Substitutions in an antibody Fv against a Thermus excisionase family protein

The target was an excisionase family DNA binding domain-containing protein from Thermus.

Target sequence: MPGELLTTEEVAKRLKISVFFVRRKIREGALPAIKLGKEWRVREEDLDLFLARFSKSPLADTAKESQ

Starting Fv, numbered sequentially along each chain: VH: QVQLVQSGAEVKKPGSSVKVSCKASGGTYNNYIFSWVRQAPGQGLEWMGWIINVFEKANYAQKFQGRVIITADESSNTAYMELNSLKSEDTAVYYCAKSFLVDYDKGQSTLHFVIDIWGQGTMVTVSS VL: DIVLTQTPLSLPVSLGDQASISCRSSQSLLNSNGNNLLHWYLQKPGQSPKLLIYKASNRASGVPDRFSGSGSGTDFTLKISRVEAEDLGVYFCSQTLREDSYTFGAGTKLELK

Folding the sequences together gives this model.
Amino acid sequence: MPGELLTTEEVAKRLKISVFFVRRKIREGALPAIKLGKEWRVREEDLDLFLARFSKSPLADTAKESQ
Amino acid sequence: QVQLVQSGAEVKKPGSSVKVSCKASGGTYNNYIFSWVRQAPGQGLEWMGWIINVFEKANYAQKFQGRVIITADESSNTAYMELNSLKSEDTAVYYCAKSFLVDYDKGQSTLHFVIDIWGQGTMVTVSS
Amino acid sequence: DIVLTQTPLSLPVSLGDQASISCRSSQSLLNSNGNNLLHWYLQKPGQSPKLLIYKASNRASGVPDRFSGSGSGTDFTLKISRVEAEDLGVYFCSQTLREDSYTFGAGTKLELK
């Protein structure tokens, strides 16, 4: 099920980065997006997965601790 | 295991610049949040700024704005900190550190990072 | 900037003592999710700091359970139930509530009497 759909401007505002960077990550395929008309949209769950890439820590990540 | 290895100690004259490197290795991703923290002899810790390597944007502590440049090279997992117009008060150990995201506060649109892994430190001595 | 005030600045102990270190913040460190963005580090002489506790009470992996963190909002405490020689050094609290302004306390030196 799709979650909330965000514009590239909304993503940029949430991350406090330029919209140019958001569009670049969409072009690179690193941030999944769908096109509605002329505009890109990003599912909130895909933004959450993108951010989860920064949550890894050998001192706090349960998966790394168990190994 | 993630490890951070910094470039070697430097002795500098006032008015010059220093650029310290920090290479991350041992991780399974190329997504790093690098922070720079300094510690003058016998003093506490002072945060200078951070960079998310894949965003190519750094945030700086207000004290260092205009004097510090933090950059990253995503392909080599290396971060750099350049401090310009050095003064004797800049004599310190400069630490590179890795952070991780501990919370995303959607209500405030805020990412909260915590430093988990520290480099060995780079002594920079500024003397005339 | 958010000011963190540590007390005491020096804490002389005997091995086996319980130790308690306070960190007080000039502003609440609770975010909208109810997380306290207050963390503790130990720096042993001649070494880099090491993470002990994050988000007030979570021990980092490999940190002995004699270390515990507590508190919320503006008042936080690190306790060591039985001090060992390897625990000597300087303890720093740190906050990461704002993306552009991380701060540290001045440190508490845990040292032998």
């Amino acid at each position: 099920m799709p979650g909330e759909l965000l514009t590239t401007e909304e993503v940029a505002k949430r991350l406090k980065i330029s919209v140019f960077f958001v569009r670049r990550k969409i072009r690179e395929g690193a941030l999944p997006a769908i096109k509605l008309g002329k505009e890109w949209r990003v599912r909130e769950e895909d933004l959450d997965l993108f951010l989860a890439r920064f949550s890894k820590s050998p001192l706090a990540d349960t998966a790394k601790e168990s190994q | 295991q993630v490890q951070l290895v910094q470039s070697g100690a430097e002795v500098k004259k006032p008015g010059s610049s220093v650029k310290v490197s920090c290479k991350a290795s041992g991780g399974t991703y190329n997504n790093y949040i690098f922070s720079w923290v300094r510690q003058a002899p016998g003093q506490g810790l002072e945060w200078m700024g951070w960079i998310i390597n894949v965003f190519e944007k750094a945030n700086y502590a207000q004290k260092f704005q205009g004097r510090v440049i933090i950059t990253a090279d995503e392909s080599s997992n290396t971060a750099y900190m350049e401090l310009n117009s050095l003064k004797s008060e800049d004599t310190a150990v400069y630490y590179c550190a890795k952070s991780f995201l501990v919370d995303y506060d959607k209500g405030q649109s805020t990412l909260h990072f915590v430093i988990d892994i520290w480099g060995q430190g780079t002594m920079v001595t500024v003397s005339s | 900037d958010i000011v963190l005030t540590q007390t005491p600045l020096s804490l002389p102990v005997s091995l086996g003592d319980q130790a308690s270190i306070s960190c007080r913040s000039s502003q609440s460190l609770l975010n909208s999710n109810g997380n306290n963005l207050l963390h503790w580090y130990l720096q042993k002489p001649g070494q880099s700091p090491k993470l002990l506790i994050y988000k007030a009470s979570n021990r980092a992996s490999g940190v002995p359970d004699r270390f515990s963190g507590s508190g919320s909002g503006t008042d936080f405490t690190l306790k060591i139930s039985r001090v060992e020689a390897e625990d000597l050094g300087v303890y720093f609290c740190s906050q990461t509530l704002r993306e552009d302004s991380y701060t540290f306390g001045a440190g508490t030196k845990l040292e032998l009497k």

All structures and effects on binding described here were computed, and none was tested by experiment.

The first mutant put glutamate in place of VH Ser109 and tryptophan in place of VH Asp116, both in CDR-H3. Predicted binding was much weaker than for the starting design, which remained the parent. Ser109 had rested against target Arg14 and hydrogen-bonded through its backbone to target Lys16, while Asp116 had hydrogen-bonded to target Ser57 and touched Leu59. The mutant could not be placed reliably on the target, so its contacts were unknown, and this pair alone did not separate the two effects.

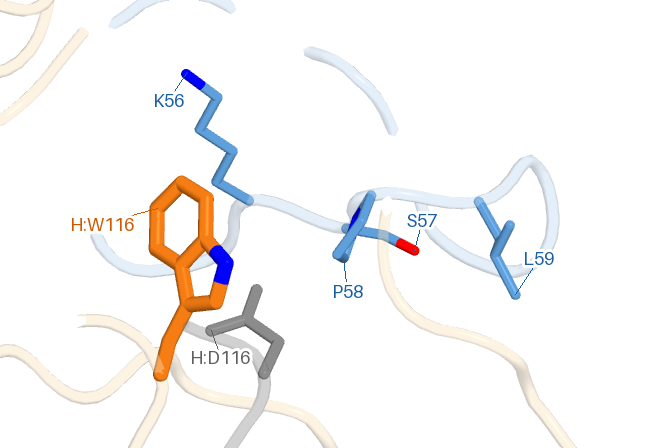
Tryptophan in place of VH Asp116 beside target Lys56, Ser57, Pro58 and Leu59, with the old side chain gray, the new one orange and the target residues blue. In every panel, a dashed line is a polar contact in that particular model; the text goes by what most predictions agree on, which may be fewer bonds.

Aspartate in place of VH Phe55 in CDR-H2, together with arginine in place of VL Ser61 in CDR-L2, was expected to reduce affinity. In the parent, Phe55 lay on a hydrophobic patch formed by target Ile17, Phe21 and Phe50, and Ser61 met target Leu59 through packing and a hydrogen bond between backbones. The mutant gave no dependable binding geometry and was dropped. A carboxylate plausibly suited the oily patch poorly, although the long arginine could also have contributed.

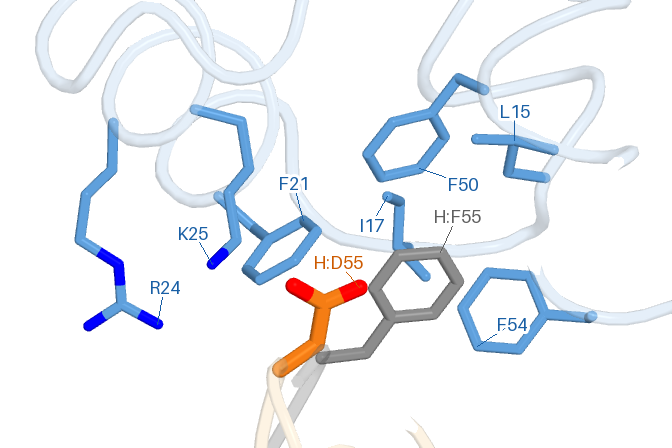
Aspartate in place of VH Phe55, overlaid on the parent's pose near target Ile17, Phe21, Phe50 and Phe54.

Tryptophan in place of VH Asp116 was then tried alone. It was predicted to impair binding, and the parent was retained. No trustworthy complex emerged, but a bulky indole was unlikely to reproduce the small aspartate's hydrogen bond to target Ser57 while fitting beside Leu59. The loss was smaller than in the first mutant, which suggested that glutamate at VH 109 had added a cost of its own.

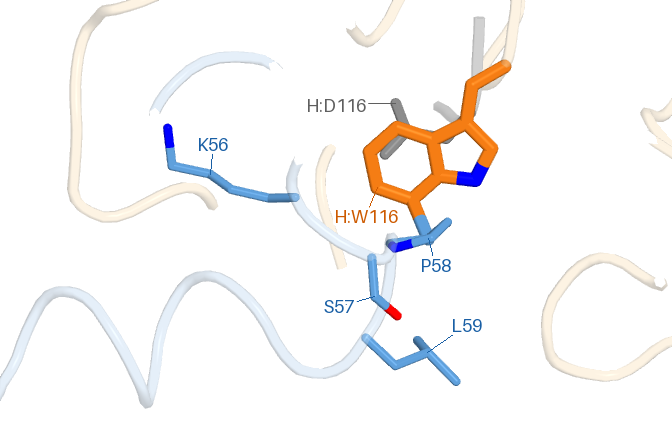
Tryptophan in place of VH Asp116, with target Lys56 through Leu59.

The next mutant carried asparagine in place of VH Leu101 in CDR-H3 and arginine in place of VL Tyr54 in the framework. By the model, it was far less likely to bind, and it was discarded. Leu101 had nestled against target Leu51 and Phe54 while its backbone hydrogen-bonded to Phe54 and Ser55, and Tyr54 had touched target Ala60. The new arrangement was too uncertain to read. A polar amide facing two hydrophobic helix residues was a reasonable suspect, but its effect could not be separated from the arginine's.

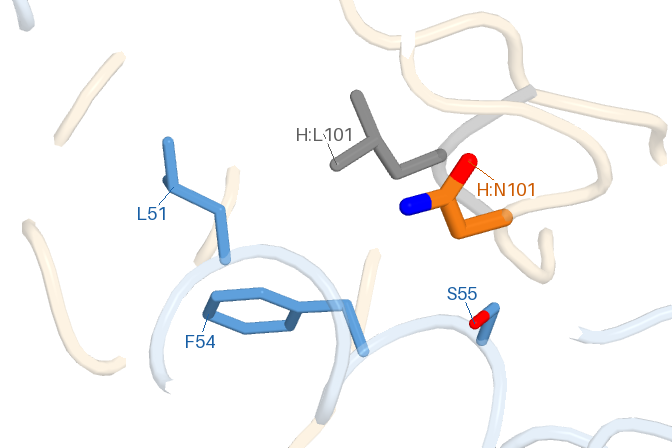
Asparagine in place of VH Leu101, with target Leu51, Phe54 and Ser55.

With methionine in place of VH Leu101 and proline in place of VL Glu99 in CDR-L3, predicted binding was reduced. Neither was kept, and again the model settled on no reliable complex. Methionine preserved the hydrophobic character that had faced target Leu51 and Phe54, though with a more flexible, unbranched shape. Proline could not form the salt bridge that Glu99 had made with target Lys16. Either change could have accounted for the loss.

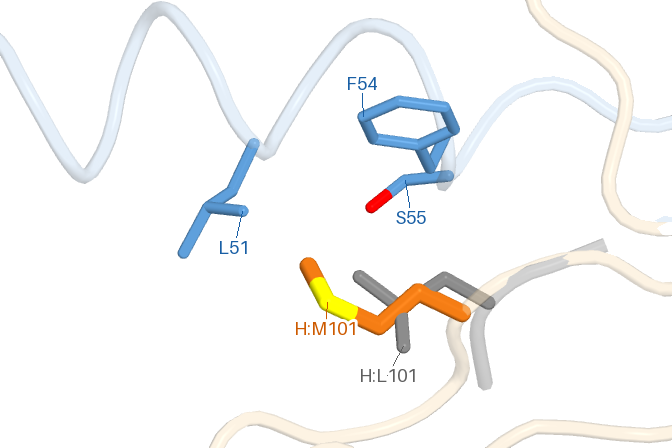
Methionine in place of VH Leu101, near target Leu51, Phe54 and Ser55.

Proline in place of VH Asp116, on its own, gave weaker predicted binding and left the parent unchanged. Its contacts could not be assigned with confidence. Proline and tryptophan differ greatly in shape, yet both removed the carboxylate, so loss of the hydrogen bond to target Ser57 was a possible common cause. Proline might also have distorted the base of CDR-H3.

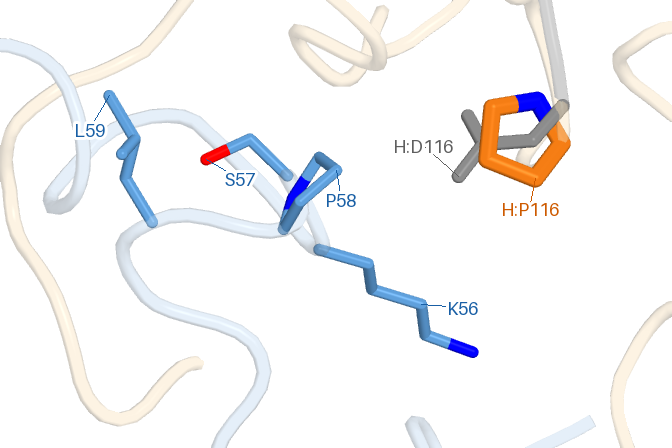
Proline in place of VH Asp116, alongside target Lys56, Ser57, Pro58 and Leu59.

Two aromatic substitutions in CDR-H3 followed, tyrosine in place of VH Phe100 and tryptophan in place of VH Tyr104. Together they were expected to enhance affinity, and this mutant became the parent. Phe100 had contacted target Ser55, Ser57 and Ala60, whereas Tyr100 contacted Ser55 and Lys56. Tyr104 had reached only target Leu51, but Trp104 spanned Arg14, Leu15 and Leu51. The Fv also shifted on the target. VH Asp116 exchanged its contacts with target Ser57 and Leu59 for a salt bridge to Lys56, and VH Lys98 lost its hydrogen bond to the backbone of that target lysine. The larger indole bridging two helical segments was a plausible source of the gain, although neither substitution was tested alone.

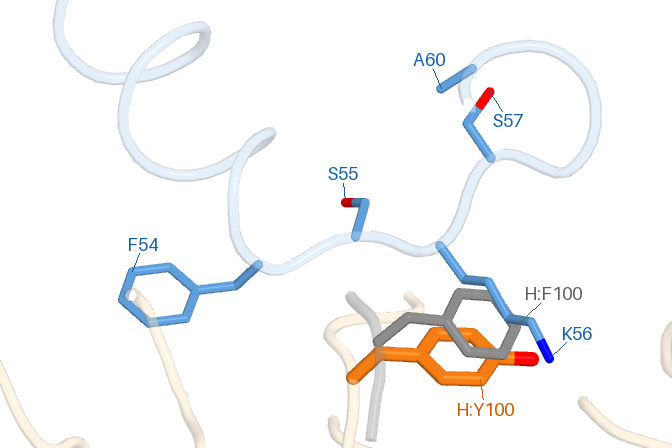
Tyrosine in place of VH Phe100, with target Phe54, Ser55, Lys56, Ser57 and Ala60.

Phenylalanine in place of VH Ile52 in CDR-H2 improved predicted binding and was carried forward. Both side chains lay against target Phe54. Elsewhere, VH Asn31 lost its contact with that residue, and VH Glu74 lost a salt bridge to target Lys25. The pattern of contacts therefore did not explain the gain, though a larger side chain may have covered the target's ring better than the beta-branched isoleucine had.

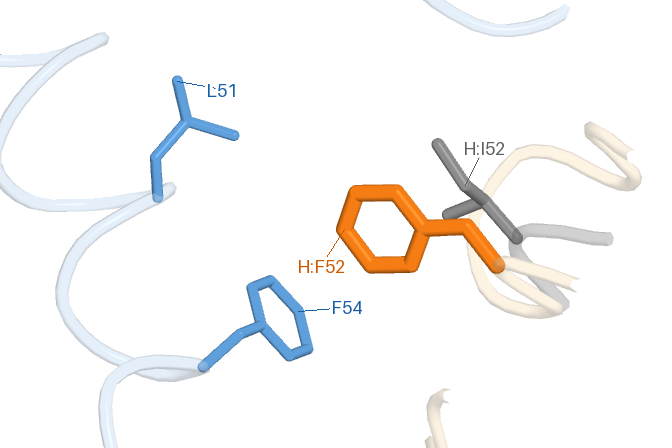
Phenylalanine in place of VH Ile52, beside target Leu51 and Phe54.

The next mutant had phenylalanine in place of VH Tyr100, restoring the original residue, and phenylalanine in place of VH Ser109. Predicted binding was stronger, and both passed into the new parent. Phe100 kept the tyrosine's contacts with target Ser55 and Lys56 and added Ser57 and Pro58. Phe109, like the serine, touched target Arg14 and made a backbone hydrogen bond to Lys16, but its ring presumably offered more surface to the long arginine side chain. The salt bridge between VL Glu99 and target Lys16 also returned. The gain could be assigned only to the pair.

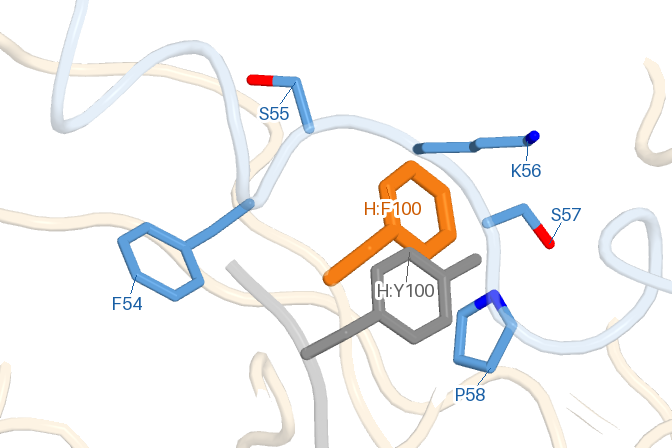
Phenylalanine in place of VH Tyr100, with target Phe54 through Pro58.

Asparagine in place of VH Lys57 in CDR-H2 was predicted to impair binding severely and was not adopted. The lysine had lain along target Ile17 and hydrogen-bonded to the backbone of Leu15. Asparagine still touched target Ile17, added Phe21 and bonded to the backbone of Ser18 instead, and the Fv moved. VH Phe52 lost target Leu51, VH Phe100 lost target Lys56, and VH Trp104 lost target Leu15. New contacts from VH Asn31, Glu74 and Lys98 to target Arg53, Lys25 and Lys56, respectively, apparently did not compensate. The lysine's reach may have helped hold an orientation in which the aromatic residues packed well.

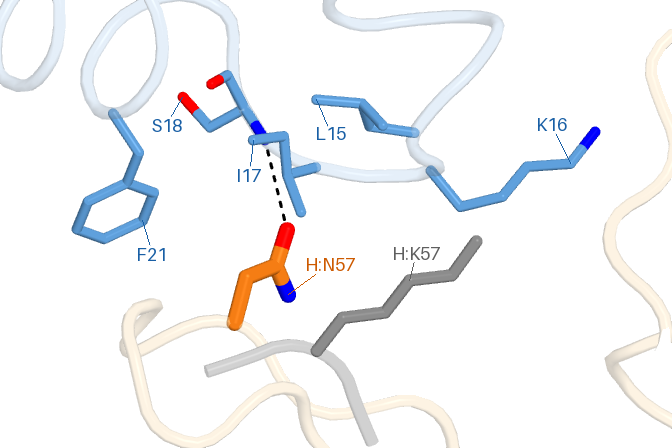
Asparagine in place of VH Lys57, near target Leu15, Lys16, Ile17, Ser18 and Phe21.

Glutamate in place of VH Phe55 made the Fv much less likely to bind, by the model, so the phenylalanine stayed. In this parent its ring sat among target Leu15, Ile17, Lys25 and Phe50. No credible placement was found for the mutant. Despite the nearby lysine, the site was mostly hydrophobic, and losing the ring while bringing in a charge probably cost too much. This agreed with the earlier aspartate mutant, now without a second substitution to cloud the result.

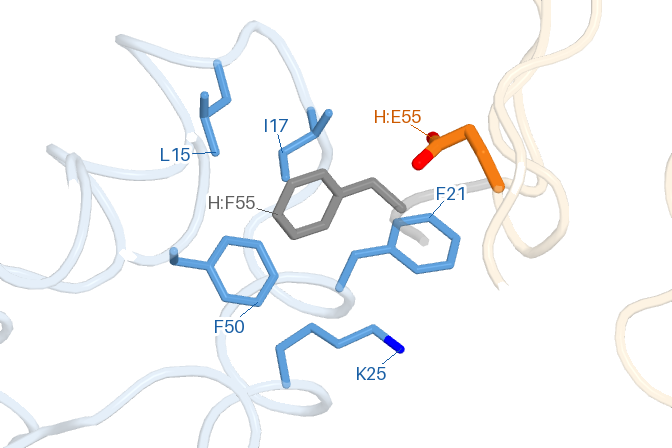
Glutamate in place of VH Phe55, overlaid on the parent's pose among target Leu15, Ile17, Phe21, Lys25 and Phe50.

Glutamate in place of VH Phe109 was combined with tryptophan in place of VH Asp116. Predicted binding was greatly reduced, and the parent stood. Glu109 kept the contact with target Arg14 and the backbone hydrogen bond to Lys16, but formed a salt bridge with neither. Asp116 had hydrogen-bonded to target Ser57 and the backbone of Leu59 and touched Pro58, whereas Trp116 only leaned on target Lys56. VH Trp104 also lost a hydrogen bond to target Asp48. Both the missing ring at VH 109 and the missing polar bonds at VH 116 probably mattered.

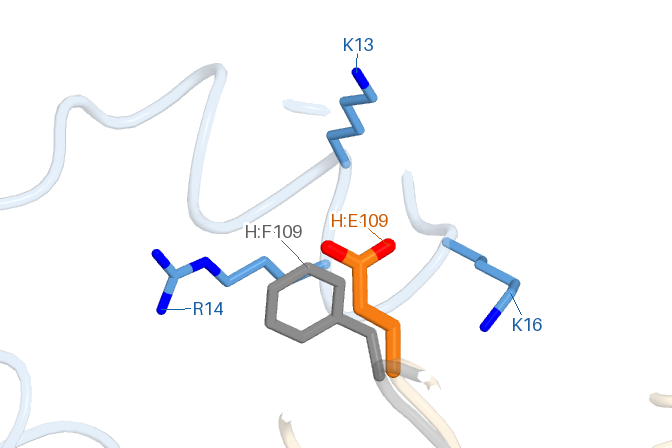
Glutamate in place of VH Phe109, with target Lys13, Arg14 and Lys16.

Methionine in place of VH Phe52 left predicted binding essentially unchanged, and the parent kept phenylalanine. The ring had by now been touching both target Leu51 and Phe54, while methionine touched only Phe54. VH Phe100 lost its contact with target Lys56, but VH Glu74 gained a salt bridge to target Lys25 and VL Ser61 met target Leu59. Aromaticity thus seemed unnecessary at VH 52, where a hydrophobic side chain with more reach than isoleucine may have been enough.

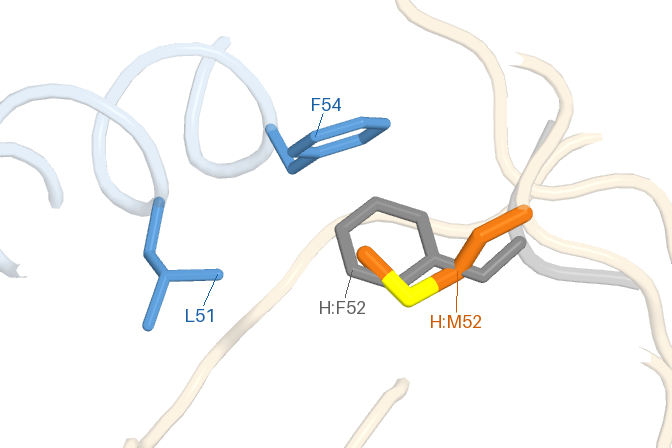
Methionine in place of VH Phe52, beside target Leu51 and Phe54.

Methionine in place of VH Phe52 was then paired with glutamate in place of VH Phe109. This mutant was expected to reduce affinity sharply and was set aside. Met52 again touched target Phe54 alone. Glu109 kept its backbone hydrogen bond to target Lys16 but no longer lay against Arg14, and VH Trp104 lost that arginine too. Among other rearrangements, VH Val54 left target Lys25 while VH Glu74 formed a salt bridge with it. Because methionine alone had been about neutral, glutamate was the likely cause, which suggested that target Arg14 served better as a packing surface than as a charge partner for this position.

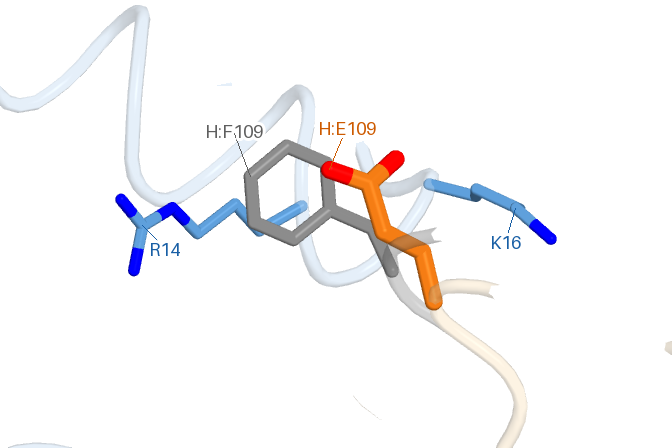
Glutamate in place of VH Phe109, near target Arg14 and Lys16.

With tyrosine in place of VH Phe52 and proline in place of VH Asp116, predicted binding was far weaker, and neither was retained. The complex was too uncertain to show what became of the packing between VH 52 and target Leu51 and Phe54. Proline could not supply the aspartate's side-chain hydrogen bonds to target Ser57 and Leu59, and it had already been unfavorable in the starting design. The tyrosine hydroxyl might have added a penalty on a hydrophobic surface, but it was never examined alone.

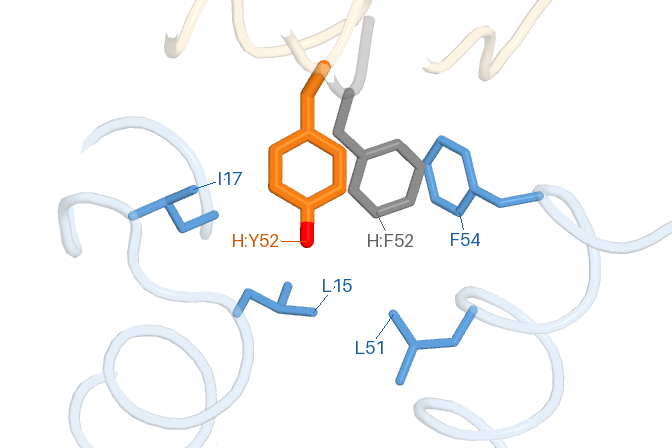
Tyrosine in place of VH Phe52, with target Leu15, Ile17, Leu51 and Phe54.

The best design overall carried phenylalanine in place of VH Ile52, tryptophan in place of VH Tyr104 and phenylalanine in place of VH Ser109, with VL unchanged. Its predicted binding was much stronger than that of the starting design, and its interface was modeled with confidence.

Final Fv: VH: QVQLVQSGAEVKKPGSSVKVSCKASGGTYNNYIFSWVRQAPGQGLEWMGWIFNVFEKANYAQKFQGRVIITADESSNTAYMELNSLKSEDTAVYYCAKSFLVDWDKGQFTLHFVIDIWGQGTMVTVSS VL: DIVLTQTPLSLPVSLGDQASISCRSSQSLLNSNGNNLLHWYLQKPGQSPKLLIYKASNRASGVPDRFSGSGSGTDFTLKISRVEAEDLGVYFCSQTLREDSYTFGAGTKLELK

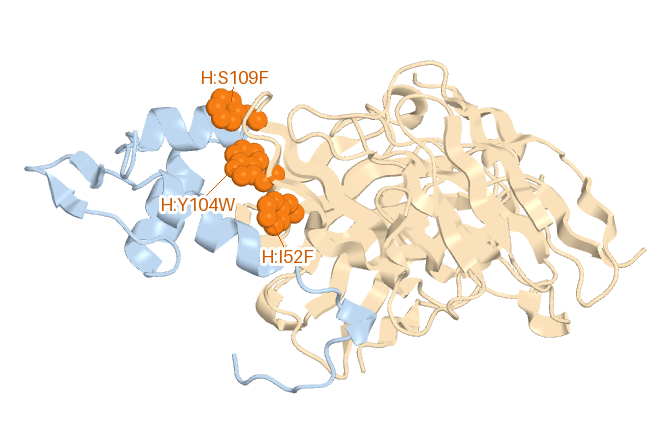
The whole final complex, with the target pale blue, the Fv pale orange and the side chains that differ from the start shown as orange spheres.

The predictions favored broad hydrophobic coverage of the target's helices by CDR-H2 and CDR-H3. That meant phenylalanine at VH 55 against target Leu15, Ile17 and Phe50, phenylalanine or methionine at VH 52 against target Phe54, and leucine at VH 101 against target Leu51 and Phe54. Tryptophan at VH 104 and phenylalanine at VH 109 both lay on target Arg14, and phenylalanine at VH 100 followed target Ser55 to Pro58, although the gains involving these three came from paired substitutions. Around this core, the models favored a long lysine at VH 57 reaching the target backbone and a small aspartate at VH 116 bonding to target Ser57 and Leu59. The best design also kept salt bridges from VH Lys106 to target Glu44 and Asp48 and from VL Glu99 to target Lys16, though neither position was probed alone.

The predictions argued against acidic residues at VH 55 or VH 109, even with basic target residues close by, against shortening VH Lys57 to asparagine, and against tryptophan or proline at VH 116. Replacing VH Leu101 was also disfavored, with less certainty, since each such mutant carried a VL substitution as well.